The binder, a nanobody, covered a surface of helices, strands and loops on the [ribosomal protein bS18]-alanine N-acetyltransferase from Nitrospirota, where aromatic and aliphatic side chains lay among charged ones. All structures and binding changes described here were computed, and none was checked by measurement.

Target sequence: MEGLIIRELLEYDLPEVVGIENISFTTPWSEILFFNEIYKQRSIARVALIDKRVIGYICANYVADEGHILNLAVHPDFRRKGIAKILVENILEELKETDCRFLYLEVRASNNAARELYEGFGFSVVGTRKKYYNKPEEDAVVMSLRLDSGMLRI

Starting binder: ELQLVESGGGLVQAGGSLTVSCAASGSIADVDYMGWSRQAPGKERELVAEIVLDGFKSYADTVKGRFTISRDNAKNTLYLQMNSLKPEDTAMYYCAALDLPFGYERGPQYWGQGTQVTVSG

Folding the sequences together gives this model.
């Protein structure tokens, strides 16, 4: 994608990030949760930009040998252009510099596009969380990726 | 599993002050998010104040400058100091918490039973 920049999510990005969050999710994060991720140790927060405009973001963190993708969104006008894949790739590259060996996430059971994206990285389903999501109420599928040299498909 | 119990509610005159407390059944030192919400009769539950692990705080516009959220990790307790109380602050006040690595998308995962604050006059 020409002109695409991936960089650290910073405080001054939050108006645009919260804007995308509010149109992307029925139960959006509040701004203070993004503040927490910006300043929390062992947290990785990134934005994708085109022409200085924030068009997507990803938040992840890790504790000991386990990491979690907590939030991933791309502005609706910029979806299906590989931006989510690039954001996930960025997280995976950063985690190589850590002791993290397992990466987890949740997706709505009905979100086939997200499940296919993560399966392309080698994530597999490891469980479900009943009635995890609201508006509408829906189960989450829990997915996991083992991070070692023989298991990555990137 | 974290259990939250609110206390300190009661009847207070308009213009008065009150502190409500939320005692946690375990350590809150690593709890990423805690907050206070309130629900008046016939109204939706609304966020009042919130605090995150690194100390950032946020308040609803209706309470800014009058209410202060704080946490005492040694006592595993969250506080809400309410000053200059108004009749419209009358509500059931609920403590809530969210702990990582899971759960941001569905909001707080732990809730207390609430404590009633009634402001007269």
């Amino acid at each position: 994608m020409e002109g695409l920049i991936i960089r650290e999510l910073l405080e001054y990005d939050l108006p645009e990030v919260v804007g995308i969050e509010n149109i992307s999710f029925t139960t959006p994060w509040s701004e203070i949760l993004f503040f927490n991720e910006i300043y929390k140790q062992r947290s990785i927060a990134r934005v994708a930009l085109i022409d200085k405009r924030v068009i997507g973001y990803i938040c992840a963190n890790y504790v000991a040998d386990e990491g979690h993708i907590l939030n991933l969104a791309v502005h609706p006008d910029f979806r299906r252009k590989g931006i989510a894949k690039i954001l996930v790739e960025n997280i995976l590259e950063e985690l190589k510099e850590t002791d993290c060996r397992f990466l987890y996430l949740e997706v709505r059971a009905s979100n086939n596009a997200a499940r296919e994206l993560y399966e392309g990285f080698g994530f597999s389903v490891v469980g479900t969380r009943k009635k995890y999501y609201n508006k509408p109420e829906e189960d989450a599928v829990v997915m996991s990726l083992r991070l070692d040299s023989g298991m990555l498909r990137i | 599993e974290l259990q939250l119990v609110e206390s300190g509610g009661g009847l207070v005159q308009a213009g008065g002050s009150l502190t409500v407390s939320c005692a946690a059944s375990g350590s809150i030192a690593d709890v990423d998010y805690m907050g206070w919400s309130r629900q008046a009769p016939g109204k939706e539950r609304e966020l009042v104040a919130e605090i995150v692990l690194d100390g950032f705080k946020s308040y609803a516009d209706t309470v800014k400058g009058r209410f202060t959220i704080s946490r005492d990790n040694a006592k595993n307790t969250l506080y809400l100091q309410m000053n200059s109380l108004k009749p419209e602050d009358t509500a059931m006040y609920y403590c809530a918490a969210l702990d990582l690595p899971f759960g941001y998308e569905r909001g707080p995962q732990y809730w207390g039973q609430g404590t009633q604050v009634t402001v007269s006059g």

Numbering is sequential along each chain rather than by an antibody scheme. Each step was compared with the parent, the best design up to that point.

## Step 1: Tyr33

Tryptophan went in place of Tyr33, a CDR1 residue resting on target Ile32 and Leu33. According to the prediction, the variant bound no differently from the parent. Tryptophan kept only Leu33, and gains elsewhere, including a backbone hydrogen bond to target Asn36, may have offset the losses.

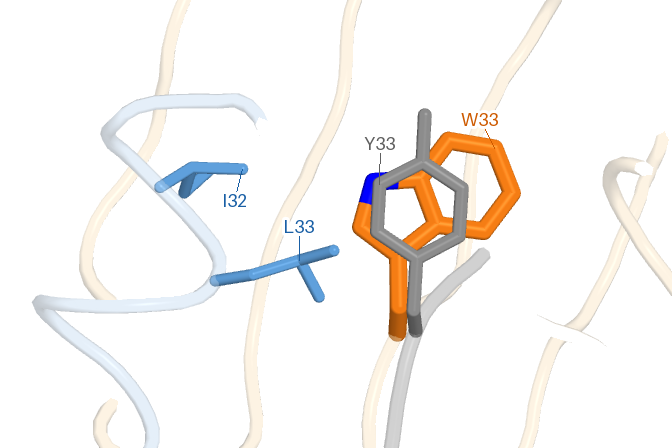
Tryptophan (orange) in place of Tyr33 (gray), with target Ile32 and Leu33 in blue. In every panel, a dashed line is a polar contact in that particular model; some don't hold up in repeat predictions, and the text doesn't count them.

## Step 2: Arg106

Tryptophan was tried in place of Arg106, which lay against target Tyr132 from CDR3. The model expected binding to fall. No reliable pose emerged, so a poor fit for the bulky ring was only a guess.

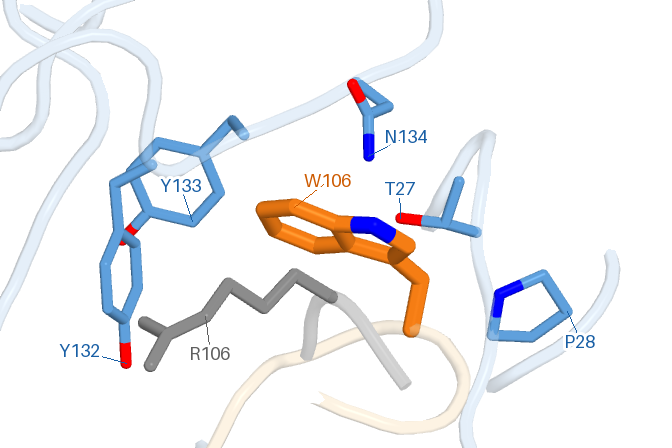
Tryptophan in place of Arg106, with target Thr27, Tyr132 and Tyr133.

## Step 3: Asp32

Phenylalanine went in place of Asp32, CDR1's salt-bridge partner for target Lys40. If tested, this variant should come out behind the parent. It could not be placed with confidence, but losing the charge pair was a plausible cause.

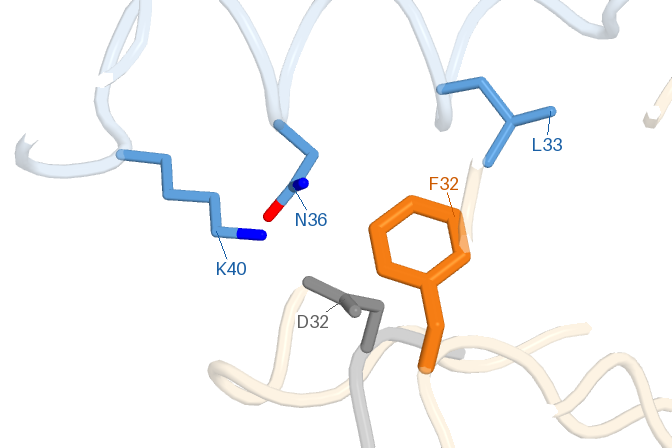
Phenylalanine in place of Asp32, with target Leu33, Asn36 and Lys40.

## Step 4: Glu105

In CDR3, glycine went in place of Glu105, which contacted target Tyr133 and hydrogen-bonded through its backbone to Thr27. The variant was predicted to bind better and became the parent. Glycine only grazed Tyr133, and binder Phe102 left target His68, so the contacts did not explain the gain. Greater loop freedom or the removal of a negative charge may have helped.

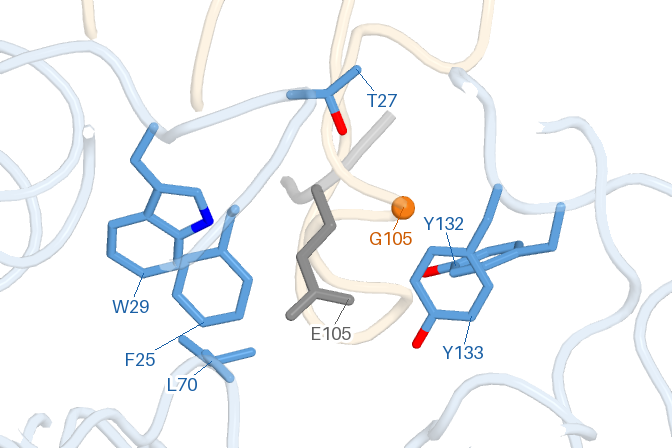
Glycine in place of Glu105, with target Thr27, Trp29 and Tyr133.

## Step 5: Tyr104

Methionine went in place of Tyr104, a CDR3 ring then lying against target Trp29 and Leu70. Binding was expected to hold. Methionine merely brushed target Glu106 and Tyr133, suggesting that the ring's packing was dispensable.

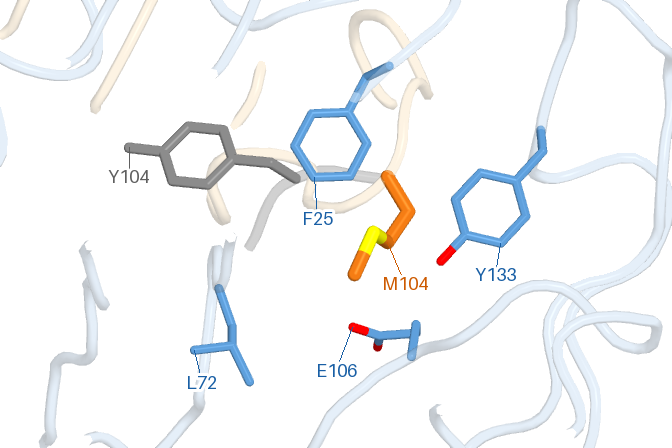
Methionine in place of Tyr104, the parent laid onto the new pose, with target Glu106 and Tyr133.

## Step 6: Tyr33 and Ser58

Arginine in place of Tyr33 came with glutamate in place of CDR2's Ser58. The tyrosine had covered target Ile32 and Leu33, while the serine scarcely reached Ile32. In a test, the pair would be expected to finish far behind the parent. No dependable pose resulted. Charges beside this hydrophobic patch may have been costly, but neither mutation could be blamed alone.

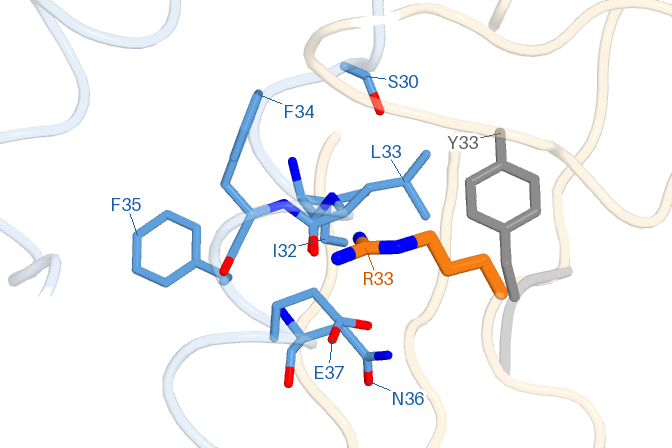
Arginine in place of Tyr33, laid onto the parent's pose, with target Ile32, Leu33 and Asn36.

## Step 7: Val52

Threonine went in place of Val52, which met target Ile32 and Asn36 from CDR2. Predicted binding matched the parent's. Threonine kept both contacts, probably because it shares valine's branched shape, although binder Leu98 lost touch with target Leu33.

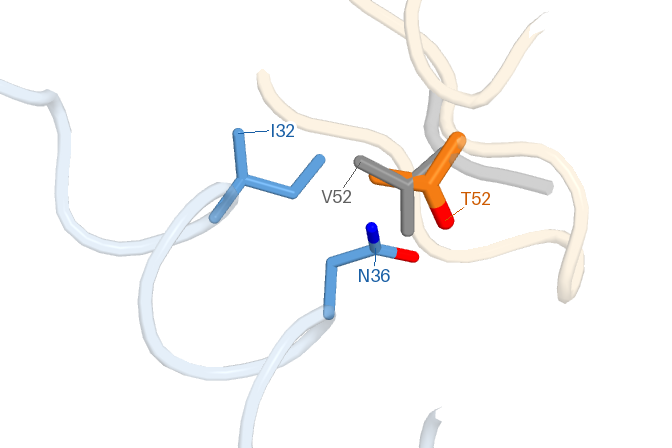
Threonine in place of Val52, with target Ile32 and Asn36.

## Step 8: Leu100

Glutamine was tried in place of Leu100, a CDR3 contact for target Leu70. The model expected binding to hold. Glutamine found no steady partner and binder Pro101 left target His68, so these contacts apparently mattered little in this parent.

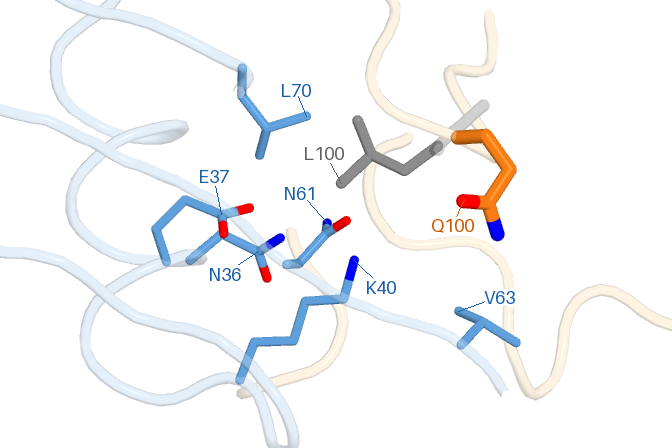
Glutamine in place of Leu100, with target Glu37, Asn61 and Leu70.

## Step 9: Glu50

Methionine went in place of CDR2's Glu50, which hydrogen-bonded to target Ser30 and leaned on Ile32. If tested, the variant should trail the parent by a wide margin. Its pose was uncertain, but methionine was probably a poor substitute for the carboxylate as a hydrogen-bond acceptor.

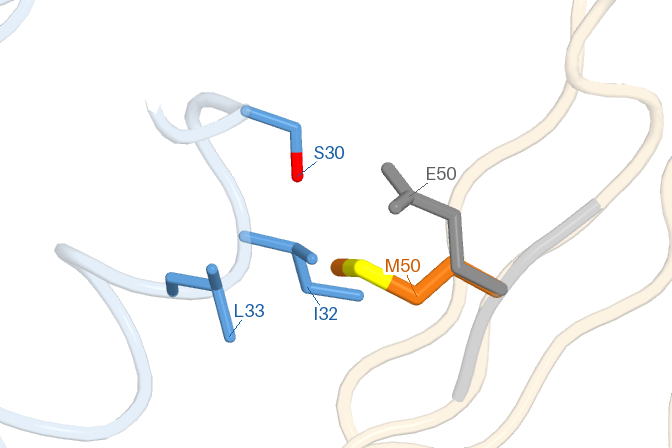
Methionine in place of Glu50, laid onto the parent's pose, with target Ser30 and Ile32.

## Step 10: Phe56

Leucine went in place of Phe56, the CDR2 ring against target Ile32 and Tyr39. The prediction had the variant binding as the parent did. Leucine kept Ile32 and traded Tyr39 for target Phe35, suggesting that a smaller hydrophobic group sufficed.

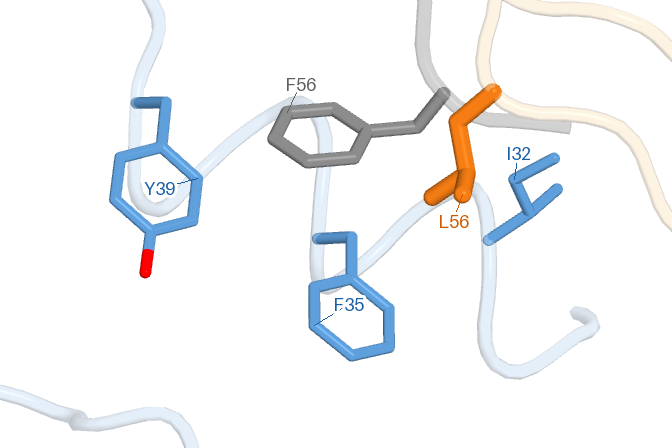
Leucine in place of Phe56, with target Ile32, Phe35 and Tyr39.

## Step 11: Arg106

Lysine went in place of Arg106, which by then touched target Tyr133 and made a backbone hydrogen bond to Thr27. Binding was expected to stay level. Lysine instead packed and hydrogen-bonded along target Lys131, Tyr132 and Asn134, apparently an even exchange for another long, positive side chain.

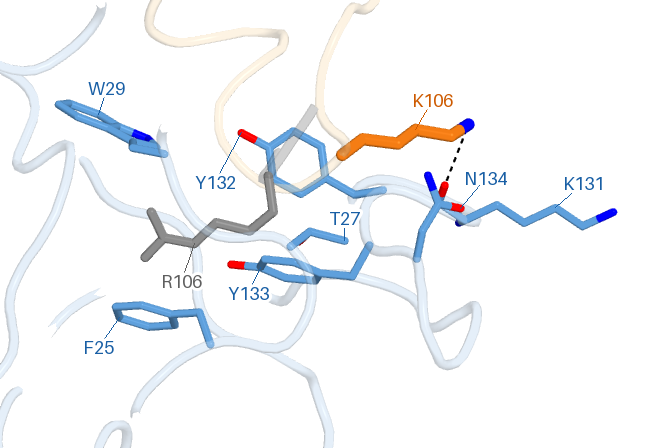
Lysine in place of Arg106, with target Thr27, Lys131, Tyr132 and Asn134.

## Step 12: Pro101 and Gly103

CDR3 received arginine in place of Pro101 and leucine in place of Gly103. Proline had rested on target His68, and glycine had skimmed Leu70 and Tyr132. If tested, the pair should come out level with the parent. Arginine's backbone hydrogen-bonded to His68, leucine hardly reached target Glu106 and Tyr132, and binder Tyr104 lost Leu70. The mutations may have been neutral or may have cancelled.

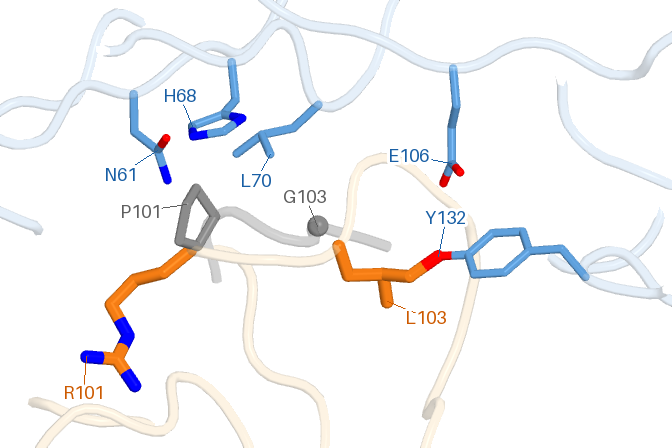
Arginine in place of Pro101 and leucine in place of Gly103, with target His68, Leu70 and Tyr132.

## Step 13: Asp54 and Tyr104

Isoleucine in place of CDR2's Asp54 came with glycine in place of Tyr104. Aspartate had only grazed target Asn36, Tyr39 and Lys40, while tyrosine lay on Trp29 and Leu70. The variant was predicted to bind better, and both mutations were carried forward.

Isoleucine packed against the helix residues that aspartate had grazed, and its backbone hydrogen-bonded to Asn36. Glycine's backbone bonded to target Tyr132, and binder Leu100 gained Trp29. Fuller helix coverage or a better-seated CDR3 could have been responsible, since neither mutation was tried alone.

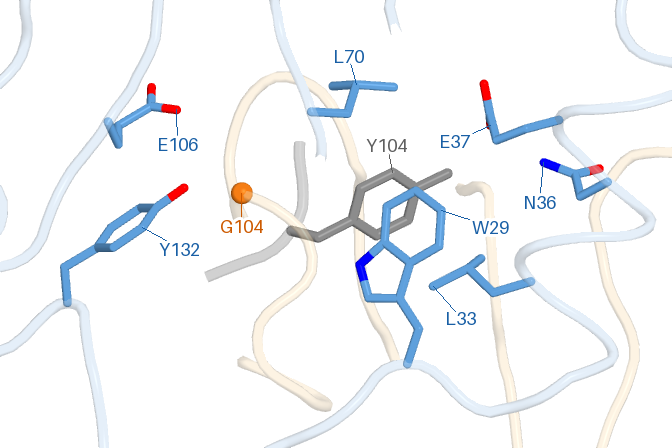
Glycine in place of Tyr104, with target Trp29, Leu70 and Tyr132.

## Step 14: Tyr33 and Ile54

Tryptophan in place of Tyr33 was paired with leucine in place of Ile54. Tyrosine had touched target Ile32 and Leu33, and isoleucine had covered Asn36, Tyr39 and Lys40. The model expected binding to hold. Tryptophan again kept only Leu33, while leucine reproduced isoleucine's contacts, suggesting that either aliphatic shape suited the helix.

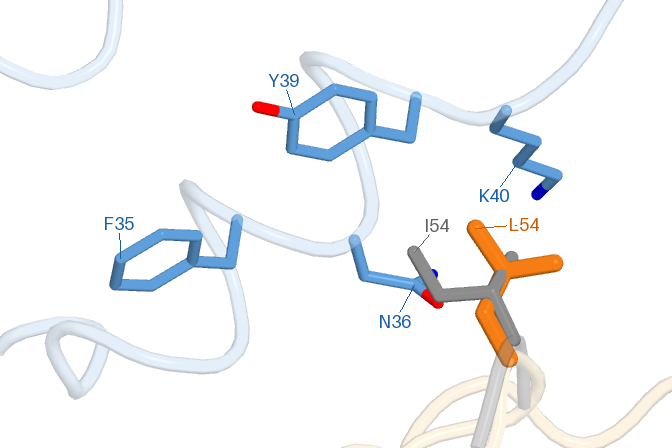
Leucine in place of Ile54, with target Asn36, Tyr39 and Lys40.

## Step 15: Glu50

Tyrosine went in place of Glu50, still hydrogen-bonded to target Ser30 and touching Ile32. The variant would be expected to test far behind the parent. No trustworthy pose was found. As with methionine, the missing carboxylate seemed the likeliest cause.

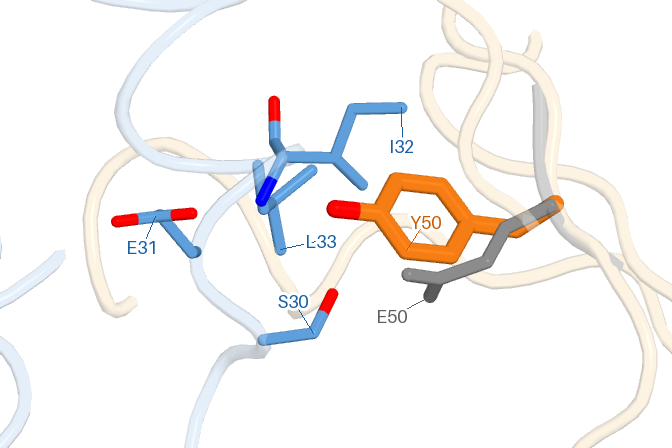
Tyrosine in place of Glu50, laid onto the parent's pose, with target Ser30 and Ile32.

## Step 16: Val52 and Arg106

Threonine in place of Val52 accompanied histidine in place of Arg106. Valine had touched target Ile32 and Asn36. Arginine had formed a salt bridge with target Glu21 and contacted Phe25, Thr27, Asn71 and Tyr133. Predicted binding was no different from the parent's. Threonine added a hydrogen bond to Asn36, while histidine hydrogen-bonded to Glu21 and kept the backbone bond to Thr27, perhaps preserving enough of arginine's polar role.

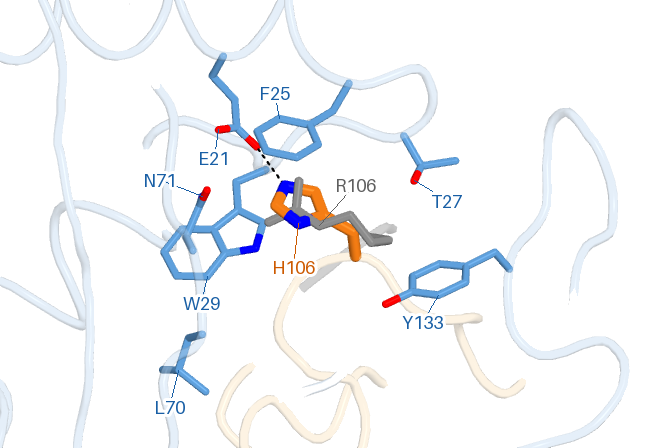
Histidine in place of Arg106, with target Glu21, Phe25, Thr27 and Asn71.

## Step 17: Pro101

Arginine alone went in place of Pro101, which now sat loosely by target Asn61 and Leu70. The model expected binding to rise sharply, and the mutation was kept. Arginine lay against target Val63, and the backbone of binder Gly104 gained hydrogen bonds to target Trp29 and Glu106. With no salt bridge seen for the arginine, the benefit probably came from packing and a reseated loop. In step 12, the binder's bulkier Leu103 or Tyr104 may have prevented this.

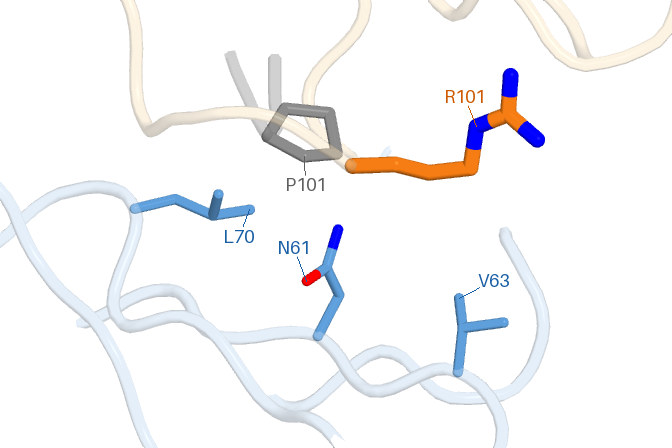
Arginine in place of Pro101, with target Asn61, Val63 and Leu70.

## The resulting design

The best design came from step 17 and was predicted, with a confident interface, to bind far better than the start. It carried isoleucine in place of Asp54, arginine in place of Pro101, and glycine in place of both Tyr104 and Glu105.

Final binder: ELQLVESGGGLVQAGGSLTVSCAASGSIADVDYMGWSRQAPGKERELVAEIVLIGFKSYADTVKGRFTISRDNAKNTLYLQMNSLKPEDTAMYYCAALDLRFGGGRGPQYWGQGTQVTVSG

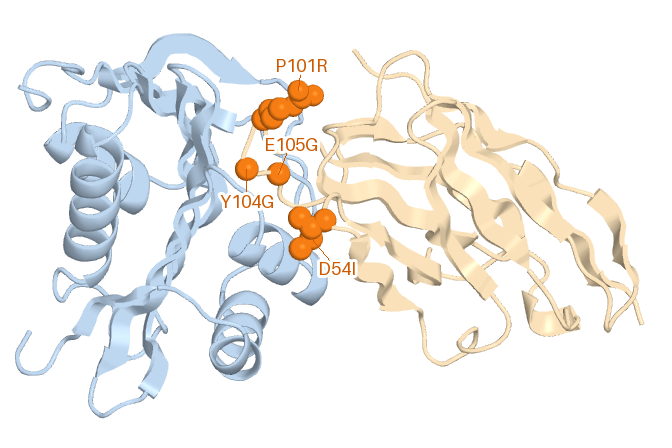
The final complex, with the target pale blue, the binder pale orange and the side chains that differ from the start as orange spheres.

## What the target wants

Around the target helix bearing Ile32, Asn36 and Tyr39, the predictions favored hydrophobic cover flanked by acidic anchors: binder Glu50 for target Ser30, and binder Asp32 for target Lys40. The cover could be valine or threonine at binder position 52, isoleucine or leucine at 54, and phenylalanine or leucine at 56.

In CDR3, they favored Arg101 against target Val63, together with glycines at 103 to 105, the latter two offering backbone hydrogen bonds to target Trp29, Glu106 and Tyr132. Binder position 106 accepted arginine, lysine or histidine, all able to make polar contacts. The predictions argued against hydrophobic or aromatic replacements for either acidic anchor, tryptophan at 106, and arginine at 33 combined with glutamate at 58.